# Reshaping a nanobody against an ANR family regulator

The surface this nanobody covered in its models was made of two helical stretches, a short loop and the tail of a small protein, an ANR family transcriptional regulator from Pasteurellaceae. Aromatic and aliphatic side chains lay there among arginines and glutamates.

The target: MNKNINNFNRFKYYSEQAAKNERCGELQDAKEQWAIAELNAPGVKNREWCKYRAKFCERVLSKPF

The starting nanobody: QVQLVESGGGSVQAGGSLRLSCVASGDTSSIFRIGWFRQAPGKEREGVAALRISGGITYYADSVKGRFTVSLDNAKNTVYLQMNSLKPEDTALYYCAAKLKLKSLYEEKPEYKYWGQGTQVTVSA

The predicted pose of the binder on its target:
């Protein structure tokens, strides 16, 4: 099922959307998209980067002051 | 560079209302969040309310929840703090401040970098 449904690169798509949203201040969306990118990351370095950025977004969101 | 100017402060009796304004100018598209802070004499400055520009998500300190409302008029680059059911404990110098968007993924975190000069709110018993 998964191979036939999607030819697009999930990691690339979600990591690029997450980065765009992070720069635009849409940190809730960015956090969620970094988490999806993490699940689809092709290697350890990419996975850890996504995890790190998701945690960063959460820290900023959780501290309004 | 962002400039912020507060207005709307004054004196009211307990139970009264005031609306504060925070007018932003300069590079306003870079603003991520506007926060309202207050400081009473001899006390530490505390966060009161904040508004995230994208999505209009609001945050309130427990001491003002249900009484204060923050809102945005994007056309006027103005954030309002509607303060209802005012108490003497709300007496303070009120500031607005701007937290900017990150310019790159290497920035550590946004901080409240730009501050207004403040507007006094005095609530008499």
């Amino acid at each position: 099922m998964n191979k036939n449904i999607n030819n697009f690169n999930r990691f690339k798509y979600y990591s690029e959307q997450a980065a765009k949203n992070e720069r635009c201040g849409e940190l809730q969306d960015a956090k969620e998209q970094w988490a999806i990118a993490e699940l689809n990351a092709p290697g350890v370095k990419n996975r850890e980067w996504c995890k790190y950025r998701a945690k960063f977004c959460e820290r900023v969101l959780s501290k309004p002051f | 560079q962002v400039q912020l100017v507060e207005s709307g402060g004054g004196s009211v009796q307990a139970g009264g209302s005031l609306r504060l304004s925070c007018v932003a100018s300069g590079d306003t598209s870079s603003i991520f969040r506007i926060g309202w802070f207050r400081q009473a004499p001899g006390k530490e400055r505390e966060g009161v309310a904040a508004l995230r520009i994208s999505g209009g998500i609001t945050y309130y300190a427990d001491s003002v929840k249900g009484r204060f409302t923050v809102s945005l008029d994007n056309a006027k680059n103005t954030v309002y703090l509607q303060m209802n059911s005012l108490k003497p404990e709300d007496t303070a110098l009120y500031y607005c401040a701007a937290k900017l968007k990150l310019k790159s993924l290497y920035e550590e975190k946004p901080e409240y970098k730009y501050w207004g000069q403040g507007t006094q709110v005095t609530v008499s018993a």

All structures and binding effects here were computed, and none was measured. Residues are numbered sequentially along each chain, without an antibody numbering scheme. Each design was built on the best one so far, the incumbent, and compared with it. The first incumbent was the starting nanobody, which could not be placed reliably on the target.

## p.Arg52Asn

Where p.Arg52Asn was made, predicted affinity was roughly preserved. A long, positive side chain in the binder's CDR2 became short and neutral. Neither version had a dependable binding mode, so there were no contacts to compare, and the incumbent stayed.

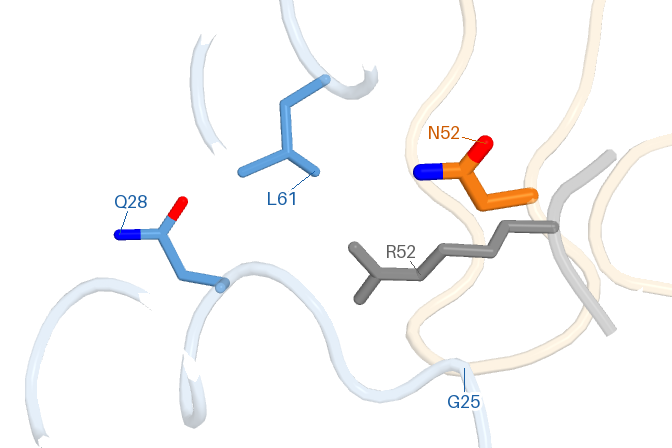
The p.Arg52Asn substitution with target Gly25, Gln28 and Leu61, showing the old side chain in gray, the new one in orange and the target's residues in blue. Only one of the repeated predictions is pictured each time, with dashes for its possible hydrogen bonds; a bond that most other predictions lack is treated as absent in the text.

## p.Lys101Tyr

With p.Lys101Tyr, the modelled hold on the target was looser. An aromatic ring replaced a flexible, charged side chain in CDR3. The placement remained uncertain, leaving the decline unexplained, and the lysine was kept.

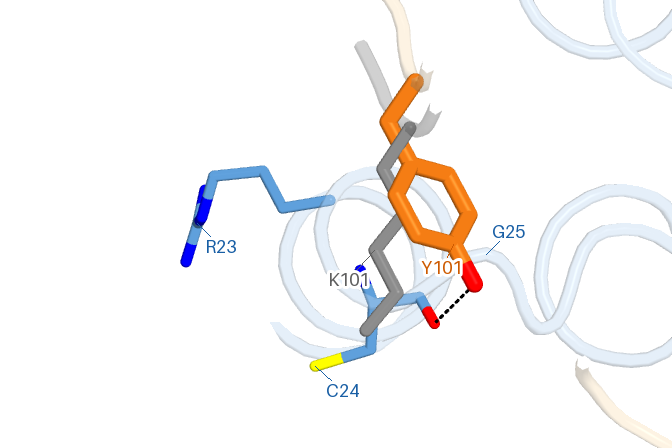
The p.Lys101Tyr substitution with target Arg23, Cys24 and Gly25.

## p.Leu100Val + p.Pro110Gly

The model suggested that p.Leu100Val + p.Pro110Gly left affinity lower than before. One CDR3 side chain shrank, and a rigid proline gave way to glycine. A floppier loop can cost more to order on binding, though no trustworthy contacts supported that reading. Both were discarded.

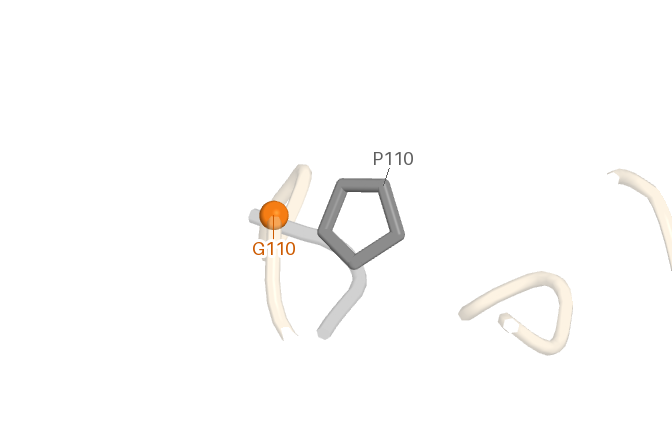
The p.Pro110Gly substitution, with the old binder laid onto the new pose and no target residue near enough to draw.

## p.Ala50Leu + p.Lys99Glu

The p.Ala50Leu + p.Lys99Glu change seemed to hurt predicted binding. It added bulk in CDR2 and reversed a charge at the start of CDR3. With no settled complex to inspect, neither substitution could be blamed, and the incumbent stood.

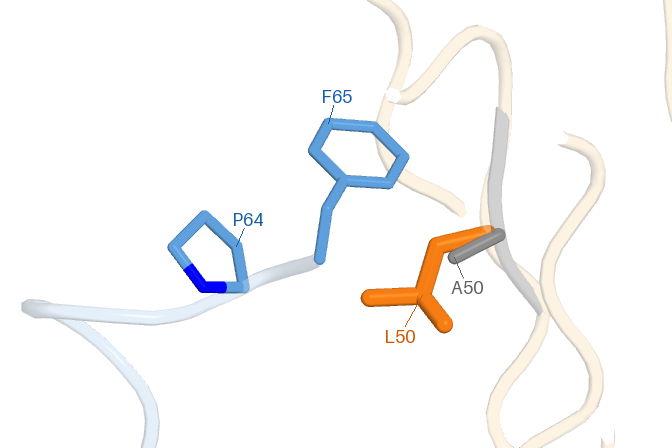
The p.Ala50Leu substitution with target Pro64 and Phe65, the old binder laid onto the new pose.

## p.Lys101Glu + p.Leu102Pro

The p.Lys101Glu + p.Leu102Pro variant was predicted to be less able to bind. It reversed a CDR3 charge and restricted the backbone next door. The binding mode was still unresolved, so contacts offered no explanation, and the pair was set aside.

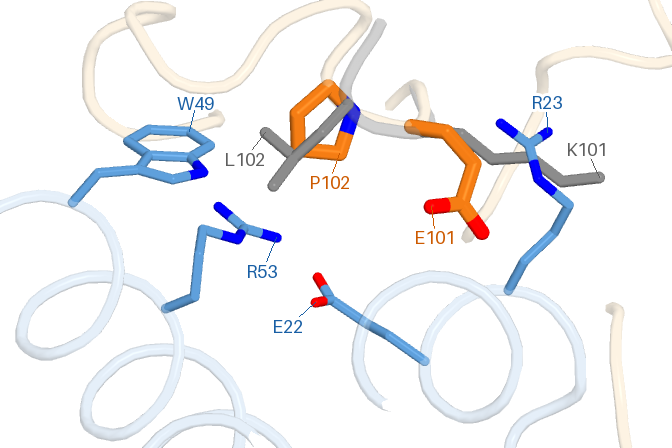
The p.Lys101Glu + p.Leu102Pro substitutions with target Glu22, Arg23, Trp49 and Arg53, the old binder laid onto the new pose.

## p.Ala50Trp + p.Lys109Leu

Where p.Ala50Trp + p.Lys109Leu was introduced, computed affinity stayed about level. Larger hydrophobic surfaces in CDR2 and CDR3 did not settle the nanobody anywhere, so the tie said little about the room available at either position. The starting sequence remained the incumbent.

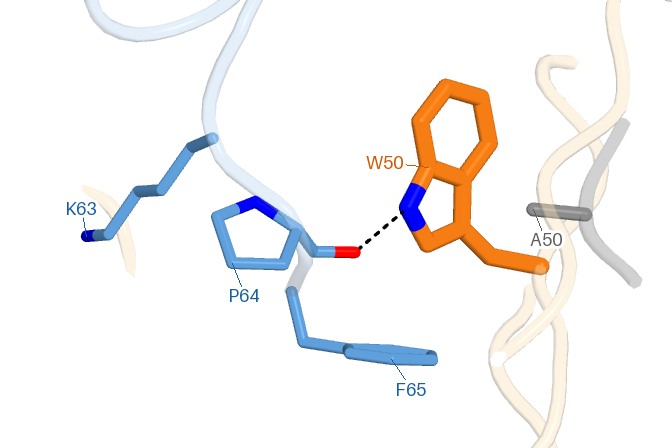
The p.Ala50Trp substitution with target Lys63, Pro64 and Phe65.

## p.Leu105Val + p.Glu108Val

With p.Leu105Val + p.Glu108Val, the predicted hold was far tighter, and the design became the incumbent. A well-defined complex now appeared. In CDR3, Val105 nestled against the target's Ala19, Trp34 and Trp49, while its backbone hydrogen-bonded to target Arg53. The binder's Val108 only grazed target Tyr52 and Phe56.

A shorter side chain at 105 may have let the loop sit closer to the helices, and removing the charge at 108 may have eased its approach to an aromatic patch. The two arrived together, so their shares were unknown.

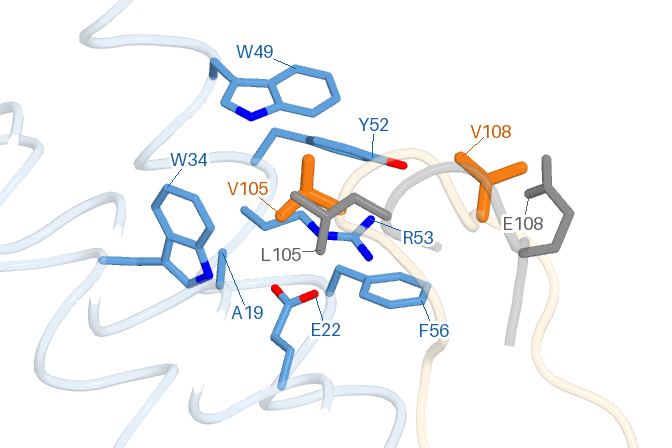
The p.Leu105Val + p.Glu108Val substitutions with target Ala19, Trp34, Trp49, Tyr52, Arg53 and Phe56.

## p.Ser54Asp + p.Tyr59Arg

The model suggested that p.Ser54Asp + p.Tyr59Arg left affinity far lower. In the incumbent's CDR2, Ser54 hydrogen-bonded to target Glu26 and Tyr59 rested on target Pro64. Aspartate would face a like charge, and arginine lacks a ring to lay against proline. Either might explain why the variant lost its defined placement, and neither was kept.

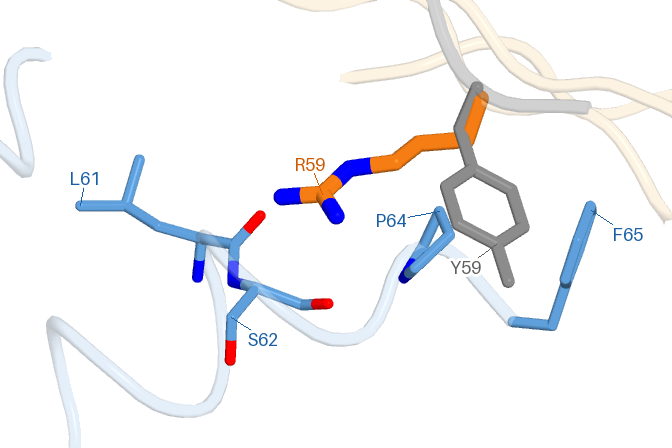
The p.Tyr59Arg substitution with target Leu61, Ser62, Pro64 and Phe65, the variant laid onto the earlier design's pose.

## p.Lys99Glu + p.Glu107Thr

The p.Lys99Glu + p.Glu107Thr change seemed to hurt predicted binding badly. The binder's Lys99 had merely brushed target Lys63 and Pro64, and its Glu107 had bonded to target Arg53 through the backbone, which threonine also has. Those contacts did not explain why the complex became uncertain. An altered CDR3 shape was one possibility, and the incumbent stayed.

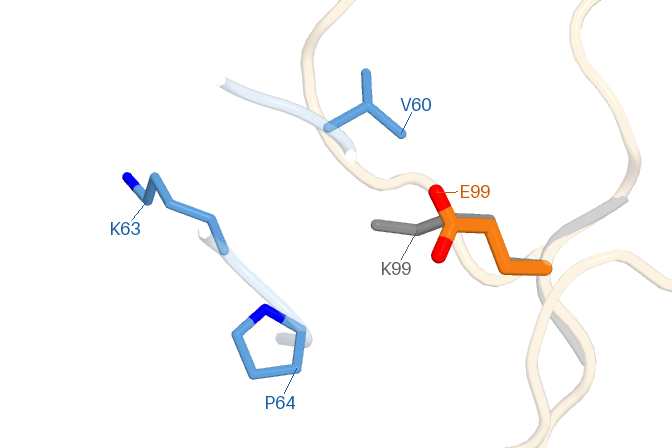
The p.Lys99Glu substitution with target Val60, Lys63 and Pro64, the variant laid onto the earlier design's pose.

## p.Arg33Tyr + p.Arg52Lys

The p.Arg33Tyr + p.Arg52Lys variant was predicted to be much less able to bind. Arg33 in CDR1 had hydrogen-bonded to the backbone of target Val60, Leu61 and Lys63 and leaned on Pro64, while Arg52 in CDR2 lay against target Leu61.

Arginine can donate hydrogen bonds to the exposed carbonyls at a helix end in a way tyrosine's hydroxyl cannot match. That was a plausible cause, although lysine at 52 may have contributed. No reliable complex remained, and both arginines were retained.

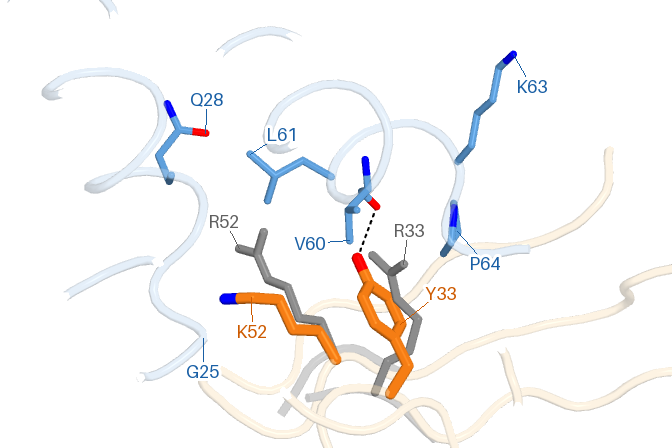
The p.Arg33Tyr + p.Arg52Lys substitutions with target Gly25, Gln28, Val60, Leu61, Lys63 and Pro64.

## p.Ala50Thr

Where p.Ala50Thr was made, predicted affinity fell sharply. The methyl group of the binder's Ala50 had touched the target's terminal Phe65, and with threonine the placement became unreliable. A branched, partly polar side chain may have crowded that ring. The earlier tie involving tryptophan at 50 came from a background with no defined fit to lose. Alanine stayed.

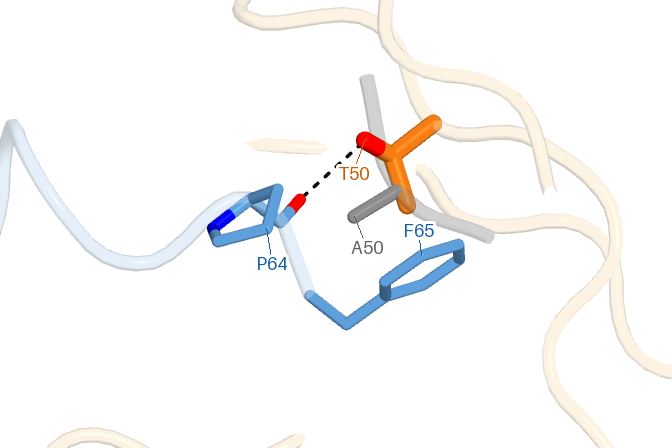
The p.Ala50Thr substitution with target Pro64 and Phe65.

## p.Tyr106Glu

With p.Tyr106Glu, the modelled hold was far looser. Tyr106 in CDR3 had lain against target Trp49, ring against ring. Glutamate offers little nonpolar surface and prefers water, which probably explained why the binding mode dissolved. The incumbent kept its tyrosine.

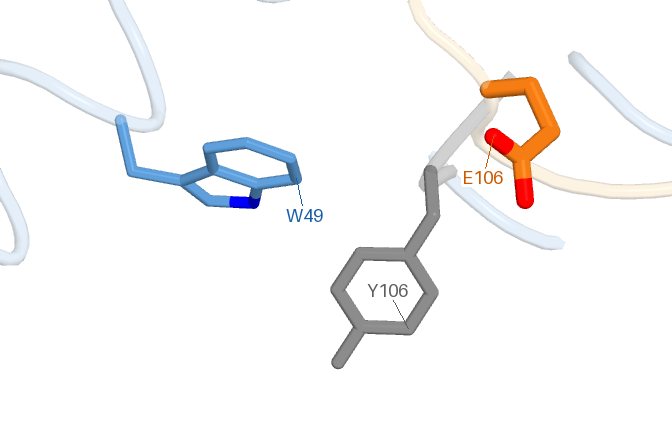
The p.Tyr106Glu substitution with target Trp49.

## p.Arg33Glu + p.Tyr106Asp

The model suggested that p.Arg33Glu + p.Tyr106Asp left affinity far below the incumbent's, and it found no convincing complex. Glutamate at binder position 33 could not donate hydrogen bonds to the backbone of target Val60, Leu61 and Lys63. Aspartate at 106 removed the ring that met target Trp49. An acid at 106 had already been costly alone, so this discarded pair revealed little about position 33 itself.

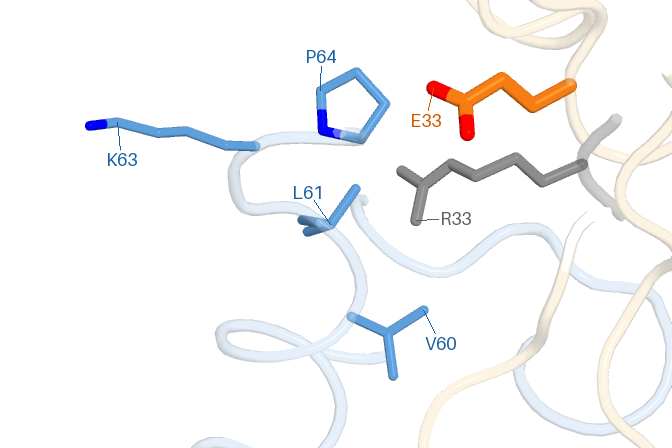
The p.Arg33Glu substitution with target Val60, Leu61, Lys63 and Pro64.

## p.Phe32Tyr + p.Val105Leu

The p.Phe32Tyr + p.Val105Leu change seemed to do great harm to computed binding. Phe32 in CDR1 had fitted against target Gly25, Leu27 and Val60, where an added hydroxyl might find neither room nor a partner. Restoring leucine at binder position 105 added bulk where valine had met target Ala19, Trp34 and Trp49. Either could have cost the design its stable placement, and both were dropped.

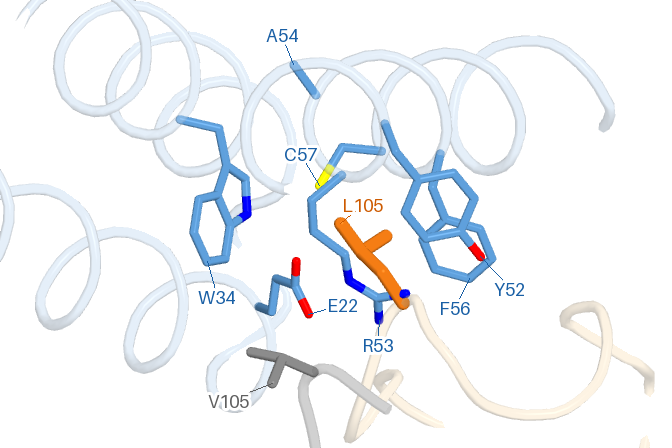
The p.Val105Leu substitution with target Glu22, Trp34, Tyr52, Arg53 and Phe56, the variant laid onto the earlier design's pose.

## p.Tyr59Pro

The p.Tyr59Pro variant was expected to be far less able to bind. It removed the binder ring that rested on target Pro64, and its position on the target became uncertain. Proline also lacks a backbone NH and could have disturbed the strand beside CDR2. Tyr59 was retained.

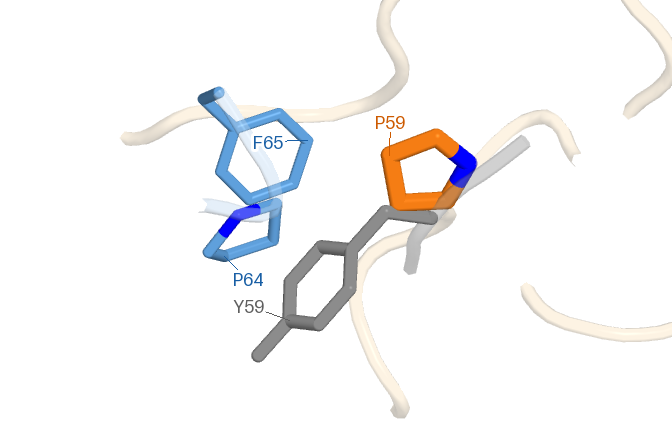
The p.Tyr59Pro substitution with target Pro64 and Phe65.

## p.Phe32Glu + p.Tyr59His

Where p.Phe32Glu + p.Tyr59His was introduced, predicted affinity dropped steeply. A charge replaced the binder's phenyl ring beside target Gly25, Leu27 and Val60, and a smaller, more polar ring replaced the tyrosine on target Pro64. Both plausibly weakened nonpolar packing, but their effects could not be separated. The model no longer placed the binder with confidence, and the incumbent stood.

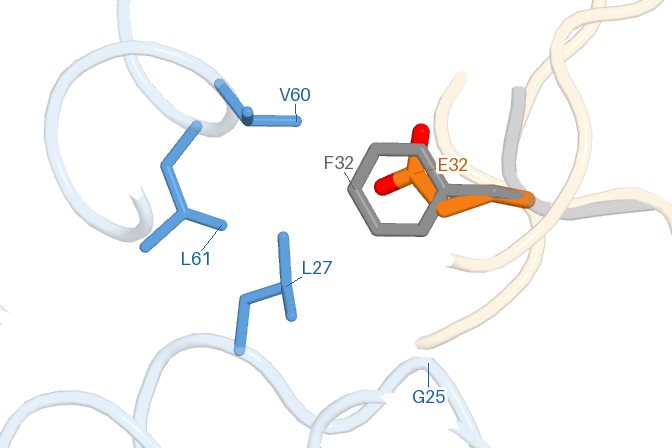
The p.Phe32Glu substitution with target Gly25, Leu27, Val60 and Leu61, the variant laid onto the earlier design's pose.

## p.Pro110Leu

With p.Pro110Leu, the predicted hold was tighter, and this design became the incumbent. Pro110 in CDR3 had touched target Phe56 and Val60, whereas leucine met only Val60. The binder's Ser104 also lost its backbone hydrogen bond to target Arg53.

The contacts therefore did not account for the gain. Leucine may have let the loop relax while keeping a hydrophobic side chain on the helix, something the earlier glycine could not supply.

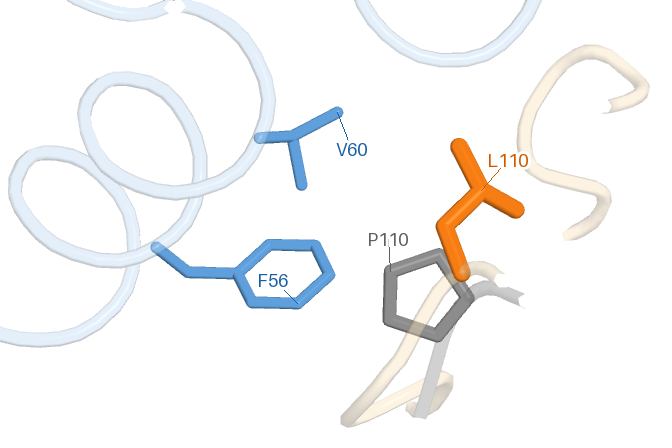
The p.Pro110Leu substitution with target Phe56 and Val60.

## p.Leu102Pro + p.Val105Gly

The model suggested that p.Leu102Pro + p.Val105Gly left affinity higher than before, and both were carried forward. The binder's Pro102 kept leucine's contacts with target Glu22 and Phe56 and also reached Leu27. Gly105 gave up valine's packing against target Ala19, Trp34 and Trp49, but preserved the backbone hydrogen bond to Arg53.

Elsewhere in CDR3, Lys101 gained a hydrogen bond to the backbone of target Cys24. The binder's Glu107 settled against target Phe56, though it also came close to the like-charged Glu22.

Proline's rigidity and glycine's freedom may together have reseated the loop, but neither was tested alone. Proline at 102 had fared worse earlier, alongside p.Lys101Glu in the starting sequence, so its value may have depended on its neighbours.

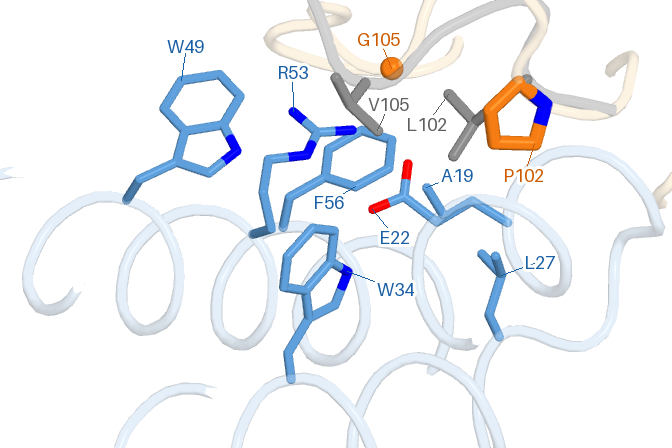
The p.Leu102Pro + p.Val105Gly substitutions with target Ala19, Glu22, Leu27, Trp34, Trp49, Arg53 and Phe56.

## The resulting nanobody

The best design overall carried p.Leu102Pro + p.Leu105Gly + p.Glu108Val + p.Pro110Leu relative to the start, all in CDR3. It had a confidently modelled interface and far better predicted binding than the starting nanobody.

Its sequence: QVQLVESGGGSVQAGGSLRLSCVASGDTSSIFRIGWFRQAPGKEREGVAALRISGGITYYADSVKGRFTVSLDNAKNTVYLQMNSLKPEDTALYYCAAKLKPKSGYEVKLEYKYWGQGTQVTVSA

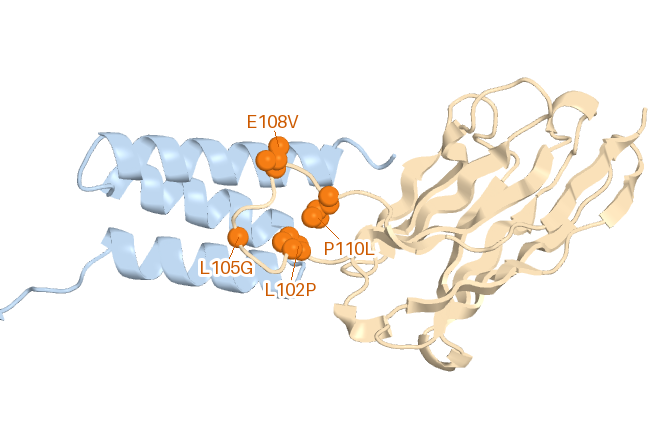
The whole final complex, with the target in pale blue, the binder in pale orange and side chains that differ from the start as orange spheres.

## What this target wants from a binder

Around the target's tail, the predictions favored aromatic packing and hydrogen bonds to the backbone. The binder's Arg33 bonded to the main chain of target Val60, Leu61 and Lys63. Its Tyr59 and Tyr112 lay on target Pro64 and bonded to the backbone at Leu61 and Pro64, respectively. Binder Phe37, Tyr112 and the small Ala50 surrounded target Phe65.

Near the short loop, the favored design placed Phe32 against target Gly25, Leu27 and Val60, with Arg52 on Leu61. Hydrogen-bonding side chains at binder positions 54 and 101 met target Glu26 and the backbone of Cys24.

Along the helices, the predictions favored an aromatic residue at binder position 106 for target Trp49, and nonpolar Pro102 and Leu110, both of which touched target Phe56 in the final model. The backbone of binder residues 105 and 107 engaged target Arg53, and that of Val108 engaged Arg59. Small residues at 105 and an uncharged one at 108 accompanied the gains, though neither was isolated.

The clearest things to avoid were threonine at 50, proline at 59 and glutamate at 106, each sharply unfavorable in the predictions on its own. Replacing Phe32 or Arg33, or putting an acid at 54 or 99, also went with large predicted losses, but only in pairs. Overall, the predictions favored keeping the CDR1 and CDR2 contacts intact while adjusting how CDR3 lay against the helices.